Designing a minibinder against a DUF86 domain-containing protein

The target is a DUF86 domain-containing protein from Bacteroidota.

Target sequence, possibly a single domain: MDNQIKTWLYDILNAINEIESFFIDTPKFFEVYQNDLRTKRAVERNIEIIGEAMNRILKLEPTITYF

Starting binder: MSRRAVQTILALIFAYNLVPLLSPNTREIFLIVIASLIKEKFGDYDDALEEVEDYLEERGIDKDSPKYRRIIRQFREVMREIEEYLEEQRRRRR

Co-folded model of the target and the binder:
Amino acid sequence: MDNQIKTWLYDILNAINEIESFFIDTPKFFEVYQNDLRTKRAVERNIEIIGEAMNRILKLEPTITYF
Amino acid sequence: MSRRAVQTILALIFAYNLVPLLSPNTREIFLIVIASLIKEKFGDYDDALEEVEDYLEERGIDKDSPKYRRIIRQFREVMREIEEYLEEQRRRRR
Repeated sequence: MDNQIKTWLYDILNAINEIESFFIDTPKFFEVYQNDLRTKRAVERNIEIIGEAMNRILKLEPTITYF
Repeated sequence: MSRRAVQTILALIFAYNLVPLLSPNTREIFLIVIASLIKEKFGDYDDALEEVEDYLEERGIDKDSPKYRRIIRQFREVMREIEEYLEEQRRRRR
């Protein structure tokens, strides 16, 4: 396995953990999240990290079978 | 515009399904986030699905390919889970 792919997988896991951290004191209700613009922006920044990492993994190794 | 939103949705759906050991708490968070993004960027699930199909076709992914079918299946499965979760939330809040 390419060390670069492992690095991007760790970036995804870290971004997931960051997203989870924003909900430690925030109720997991759709309407609460929709109206919490500060949390939404923080979540969206981490989503971009996930998307970039996924795109790089798929470009480098499009035959990866994890999907 | 919509291309970036589609890429984001697909990345979230794949991440949601890539790590089967995600805690129940983390899975609930992802369902809320995906639902919010779909509502904001596409309006509803049918419009989002149409945009995903257009995106895959623009990238040359064959409609009959296993990859295309798997992506569409995963998208539909996640939408189903969102509906169940939001309905459950509504009951609990009464």

Every structure and binding effect described here is computed rather than measured.

1. T8L, in the binder's first helix, comes out ahead of the starting design in the prediction and becomes the incumbent. Threonine rests against target I47, while leucine reaches both I47 and E48. A larger, nonpolar side chain probably covers this stretch of target helix better.

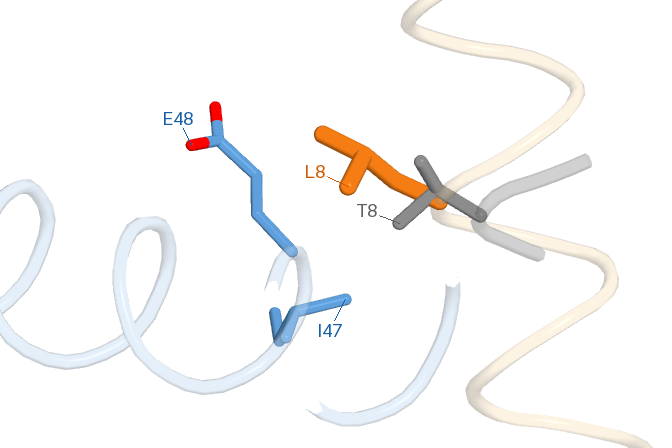
T8L beside target I47 and E48, with the old side chain gray, the new one orange and target residues blue. Each close-up shows one of several predicted models, with close polar atoms joined by dashes; the text counts only contacts that most of the models share.

2. A11T, E40D and R93M together are predicted to be beneficial, and all are carried forward. In helix 1, A11 only grazed the target; T11 sits against target I47 and I50 and hydrogen-bonds to Y66. In helix 2, the shorter D40 keeps the salt bridge to target K40, adds a hydrogen bond to Q34 and escapes the like charge of E44. In helix 4, M93 trades a salt bridge with target E31 for packing against F29. No swap can be credited alone.

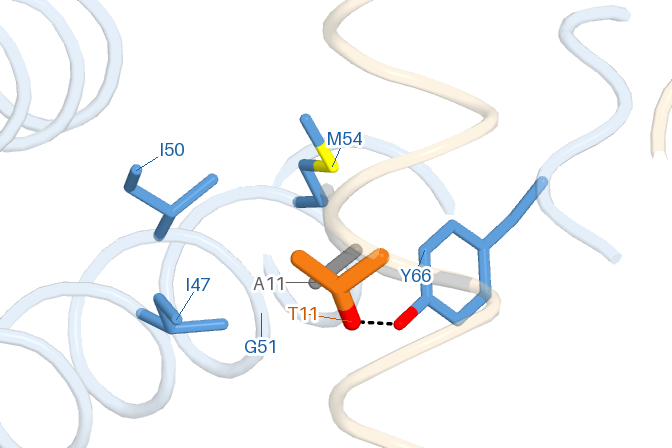
A11T among target I47, I50, G51, M54 and Y66.

3. With R4K, F30M and M93F, the predicted effect is negative, so the incumbent stays. K4 in helix 1 still touches target E48 but loses arginine's salt bridge, a plausible cost. Binder position 30 gives up a faint contact with target I16, and F93 lies against target F29 as methionine did.

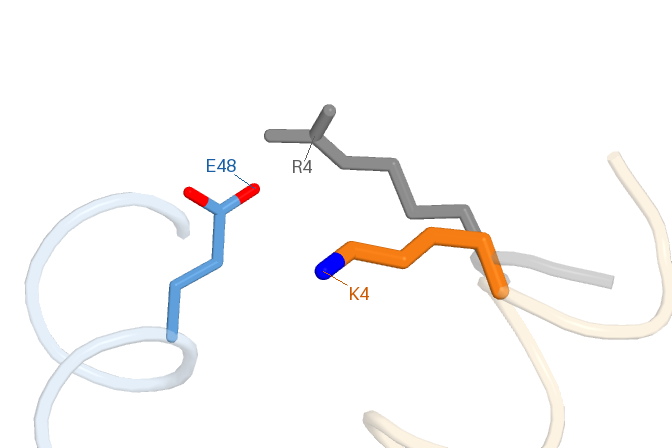
R4K next to target E48.

4. F14Y with L22K is predicted to be neutral, and neither is kept. Tyrosine in helix 1 retains target M54 and Y66 but drops T65, while lysine in the following loop lets go of target I16. These contacts may be dispensable, or offset by binder V33 now meeting target F23.

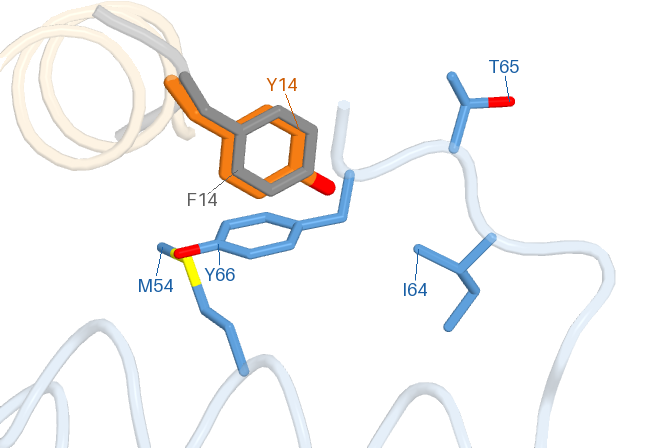
F14Y with target M54, I64, T65 and Y66.

5. L37E, K67N and Y85I come out level with the incumbent in the prediction and are set aside. E37 puts a negative charge near target E44, though binder K41 gains a possibly compensating salt bridge there. N67 exchanges packing against target T65 and F67 for a hydrogen bond to T65, and I85 loses tyrosine's bond to the target K28 backbone.

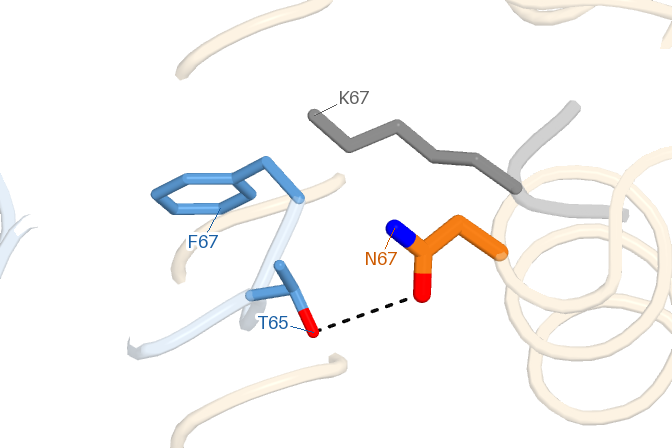
K67N near target T65 and F67.

6. I29E and A35D, both in helix 2, fall far behind in the prediction. I29 was nestled against target E20, F23 and K28; glutamate there forms a salt bridge with K28 but approaches the negative E20. D35 puts another charge where alanine met the ring of target F30. Repulsion and the cost of shielding charges from water are likely causes, and the incumbent stands.

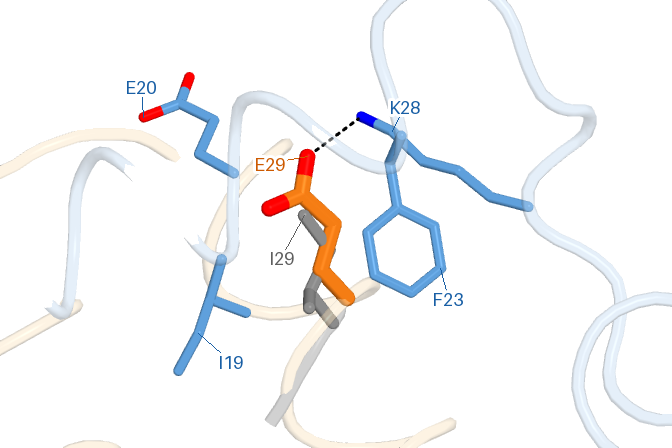
I29E among target I19, E20, F23 and K28.

7. The pair N25Q and Q89W is predicted to be deleterious and is dropped. In helix 4, Q89 hydrogen-bonded to the backbone of target K28 and F30; tryptophan keeps only the packing against F29. Q25 loses asparagine's hydrogen bond to target K28, and binder I32 and M93 slip off target F29. Bulk seems a poor substitute for polar bonds to this loop.

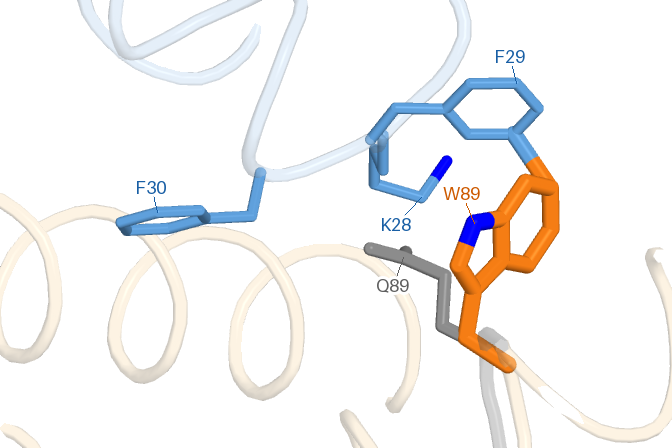
Q89W beside target K28, F29 and F30.

8. For F14W with I71M, the predicted effect is negligible, leaving the incumbent in place. Tryptophan keeps target M54 and reaches I12 instead of T65 and Y66. In helix 4, M71 gives up isoleucine's contact with target F67 and only brushes Y66. The two changes could each be small, or could cancel.

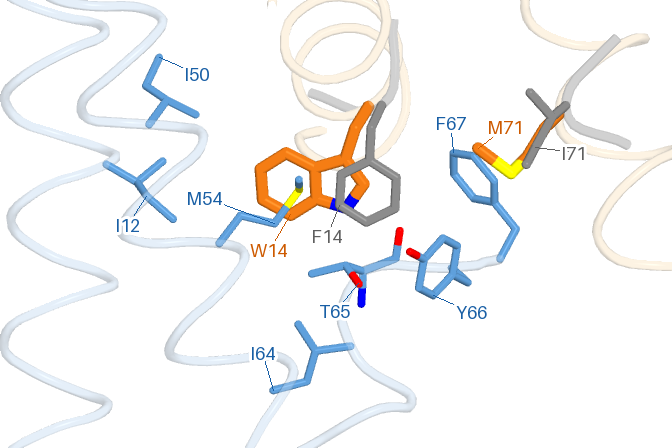
F14W and I71M with target residues including I12, M54, Y66 and F67.

9. I29L and A35I come out behind in the prediction and are discarded. L29 holds target F23 and K28 but loses E20, while I35 meets target F30 as alanine did. Elsewhere, links from binder T11 to target Y66 and from binder E28 to target K28 disappear. Both positions stay nonpolar, so shape probably matters at one or both.

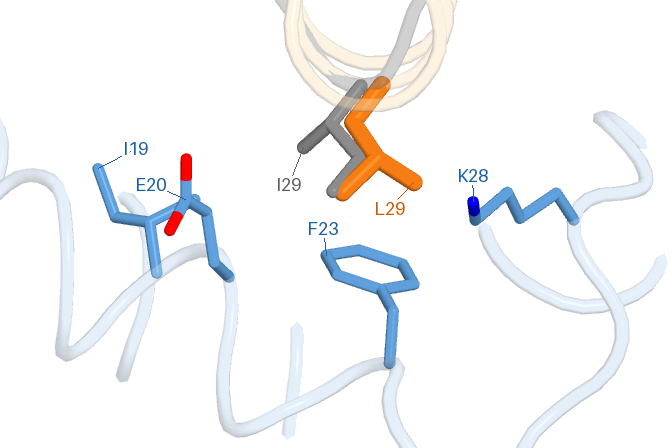
I29L among target I19, E20, F23 and K28.

10. F14I and Y85L have a positive predicted effect, making this variant the incumbent. I14 keeps target M54 and touches F67 in place of T65 and Y66. L85 cannot make tyrosine's hydrogen bond to the target K28 backbone, and binder T11 loses its bond to target Y66. A compact, branched side chain may suit the nonpolar patch around target M54, but the contacts do not clearly explain the gain or single out either swap.

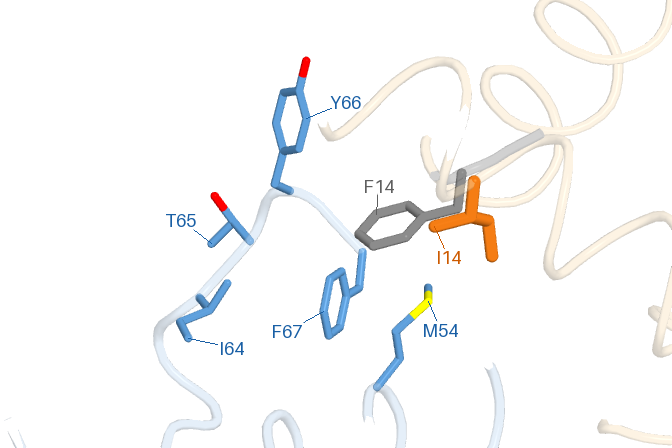
F14I with target M54, I64, T65, Y66 and F67.

11. M93R, which restores the starting residue, is predicted to be neutral, and methionine stays. Both side chains lie against target F29, arginine presumably using its hydrocarbon stem. This hints that variant 2 owed more to its other swaps.

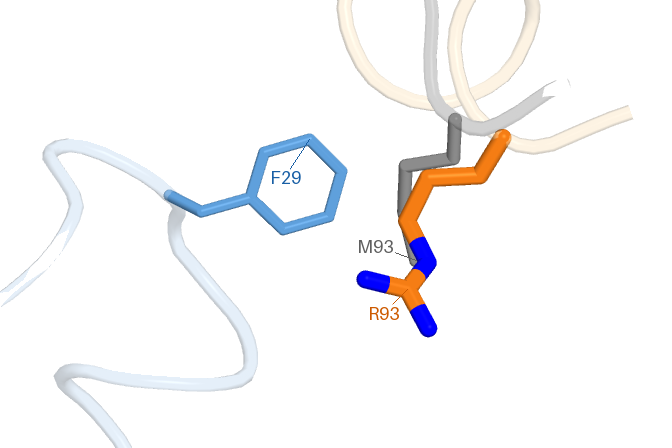
M93R next to target F29.

12. T26R and E28Q, early in helix 2, leave the prediction about where it was and are not adopted. Arginine replaces threonine's hydrogen bond to target E20 with a salt bridge, bonds to N17 and touches I16. Q28 rests more fully against target K28. The added contacts bring no evident advantage.

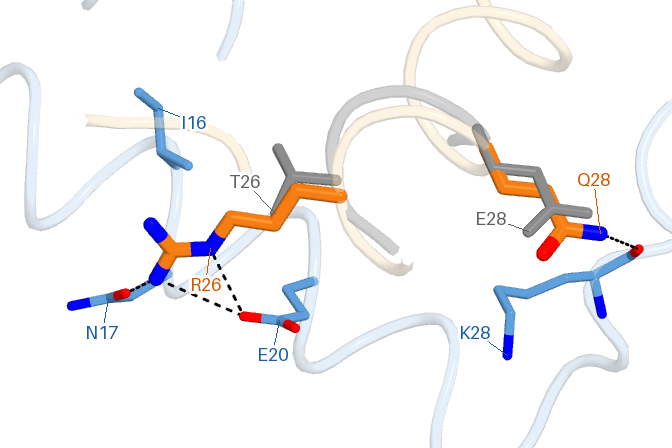
T26R and E28Q with target I16, N17, E20 and K28.

13. K39Q, in helix 2, ties with the incumbent in the prediction, so lysine remains. Glutamine leans on target F30 as lysine did, suggesting that this contact does not need a positive charge.

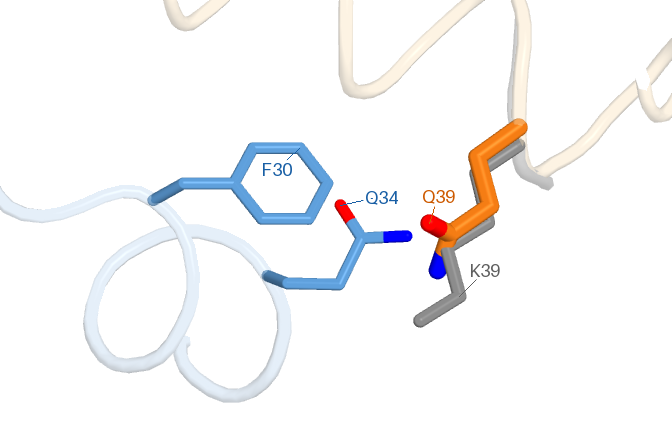
K39Q beside target F30 and Q34.

14. The predicted effect of V33I is neutral, and valine is retained. In the middle of helix 2, isoleucine keeps target Y33 and V43 and also reaches F23. The site apparently has room for an extra carbon without rewarding it.

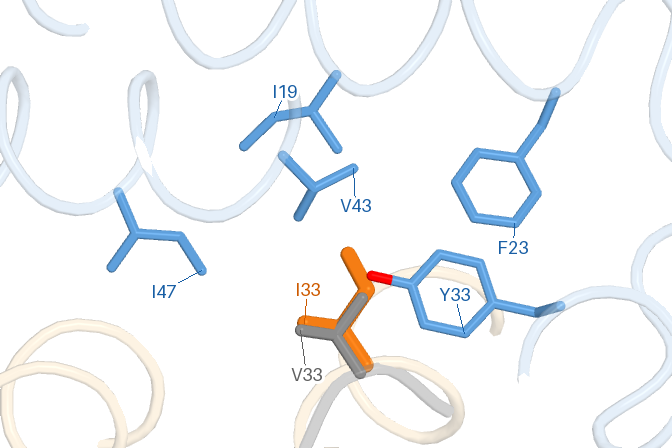
V33I among target I19, F23, Y33, V43 and I47.

15. Combining K39Q and M93R makes no appreciable predicted difference, and the incumbent holds. Q39 stays on target F30, while R93 shifts from target F29 to a salt bridge with E31. Swaps that were neutral separately are also neutral together.

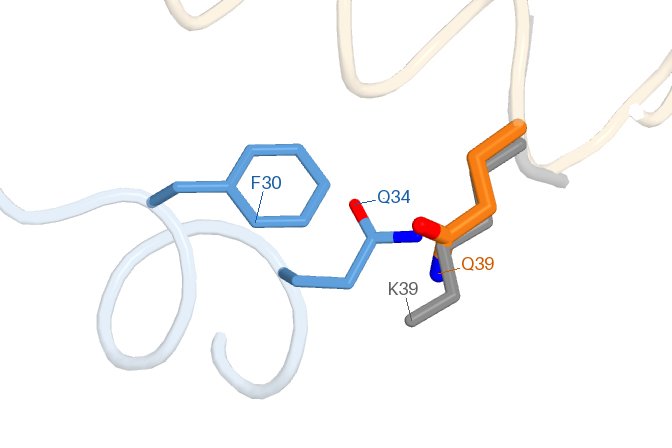
K39Q with target F30 and Q34.

16. T26R alone comes out even in the prediction and is not kept. Where threonine hydrogen-bonded to target E20, arginine again forms a salt bridge and reaches I16 and N17. Immobilizing a long side chain and stripping away its water may cost as much as those contacts return.

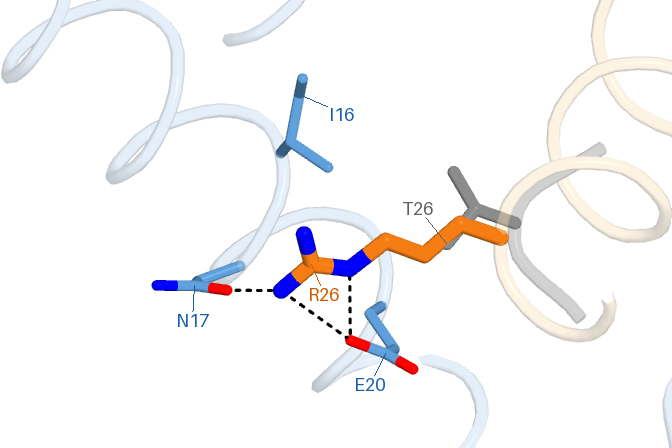
T26R near target I16, N17 and E20.

17. Together, L8I, L37V and Q89N are predicted to be deleterious, and none is carried forward. I8 keeps target I47 but loses E44, which V37 now only skims. The shorter N89 bonds to the backbone of target K28 but no longer to that of F30. Each swap loses some reach, so any could contribute.

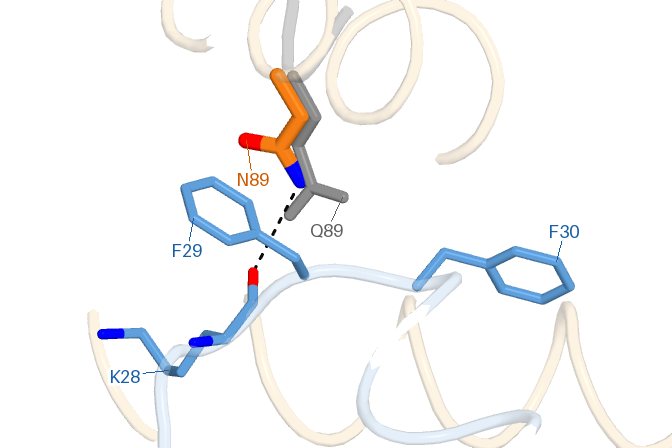
Q89N beside target K28, F29 and F30.

18. K39R is predicted to be neutral, and the incumbent is unchanged. Arginine lies against target F30, as lysine and glutamine do, so several long, flexible side chains seem to serve here.

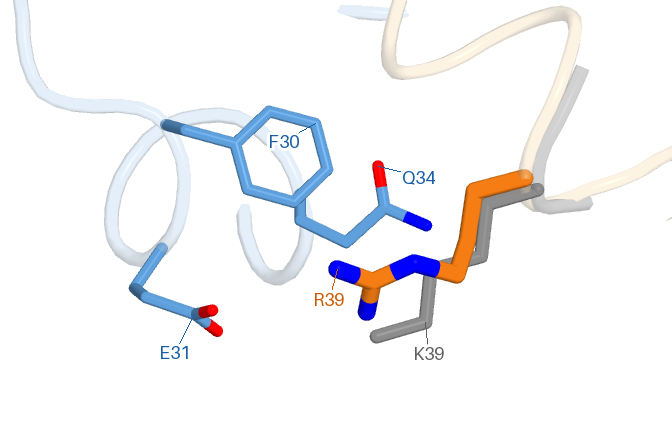
K39R with target F30, E31 and Q34.

The best design overall is variant 10, which comes out far ahead of the start in the prediction and has a confidently modelled interface. It carries T8L, A11T, F14I, E40D, Y85L and R93M.

Final binder: MSRRAVQLILTLIIAYNLVPLLSPNTREIFLIVIASLIKDKFGDYDDALEEVEDYLEERGIDKDSPKYRRIIRQFREVMREIEELLEEQRRRMR

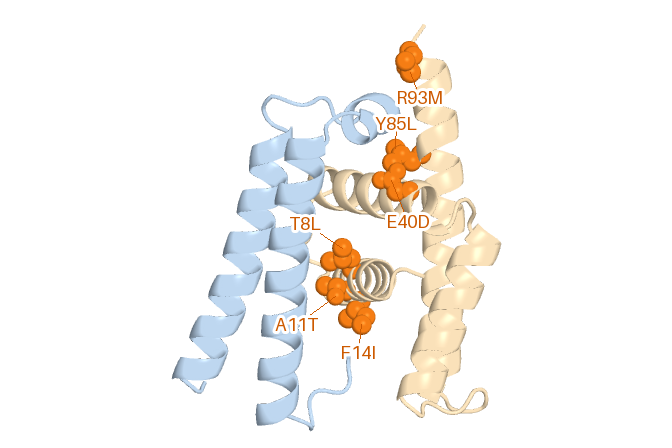
The final complex, with the target pale blue, the binder pale orange and side chains that differ from the start as orange spheres.

Against this target, the predictions favor medium-sized, largely nonpolar side chains along binder helix 1: L8, T11 and L12 around target I47, and I14 against target M54 and F67. Of the retained swaps, only T8L shows its benefit in isolation. In helix 2, they favor I29, I32, V33 and a small A35 against the aromatic surface of target F23, F30 and Y33, with a short acid at binder position 40 facing target K40 and Q34. In helix 4, Q89 appears to have the length and polar tip to bond with the backbone of both target K28 and F30.

The predictions weigh most heavily against acids at binder positions 29 and 35, tried as a pair. They also suggest keeping the shapes of those residues and preserving binder R4, N25, L37 and Q89, although that evidence comes from combined swaps. Binder positions 26, 33, 39 and 93 tolerate the alternatives tried, and extra contacts there do not improve predicted binding.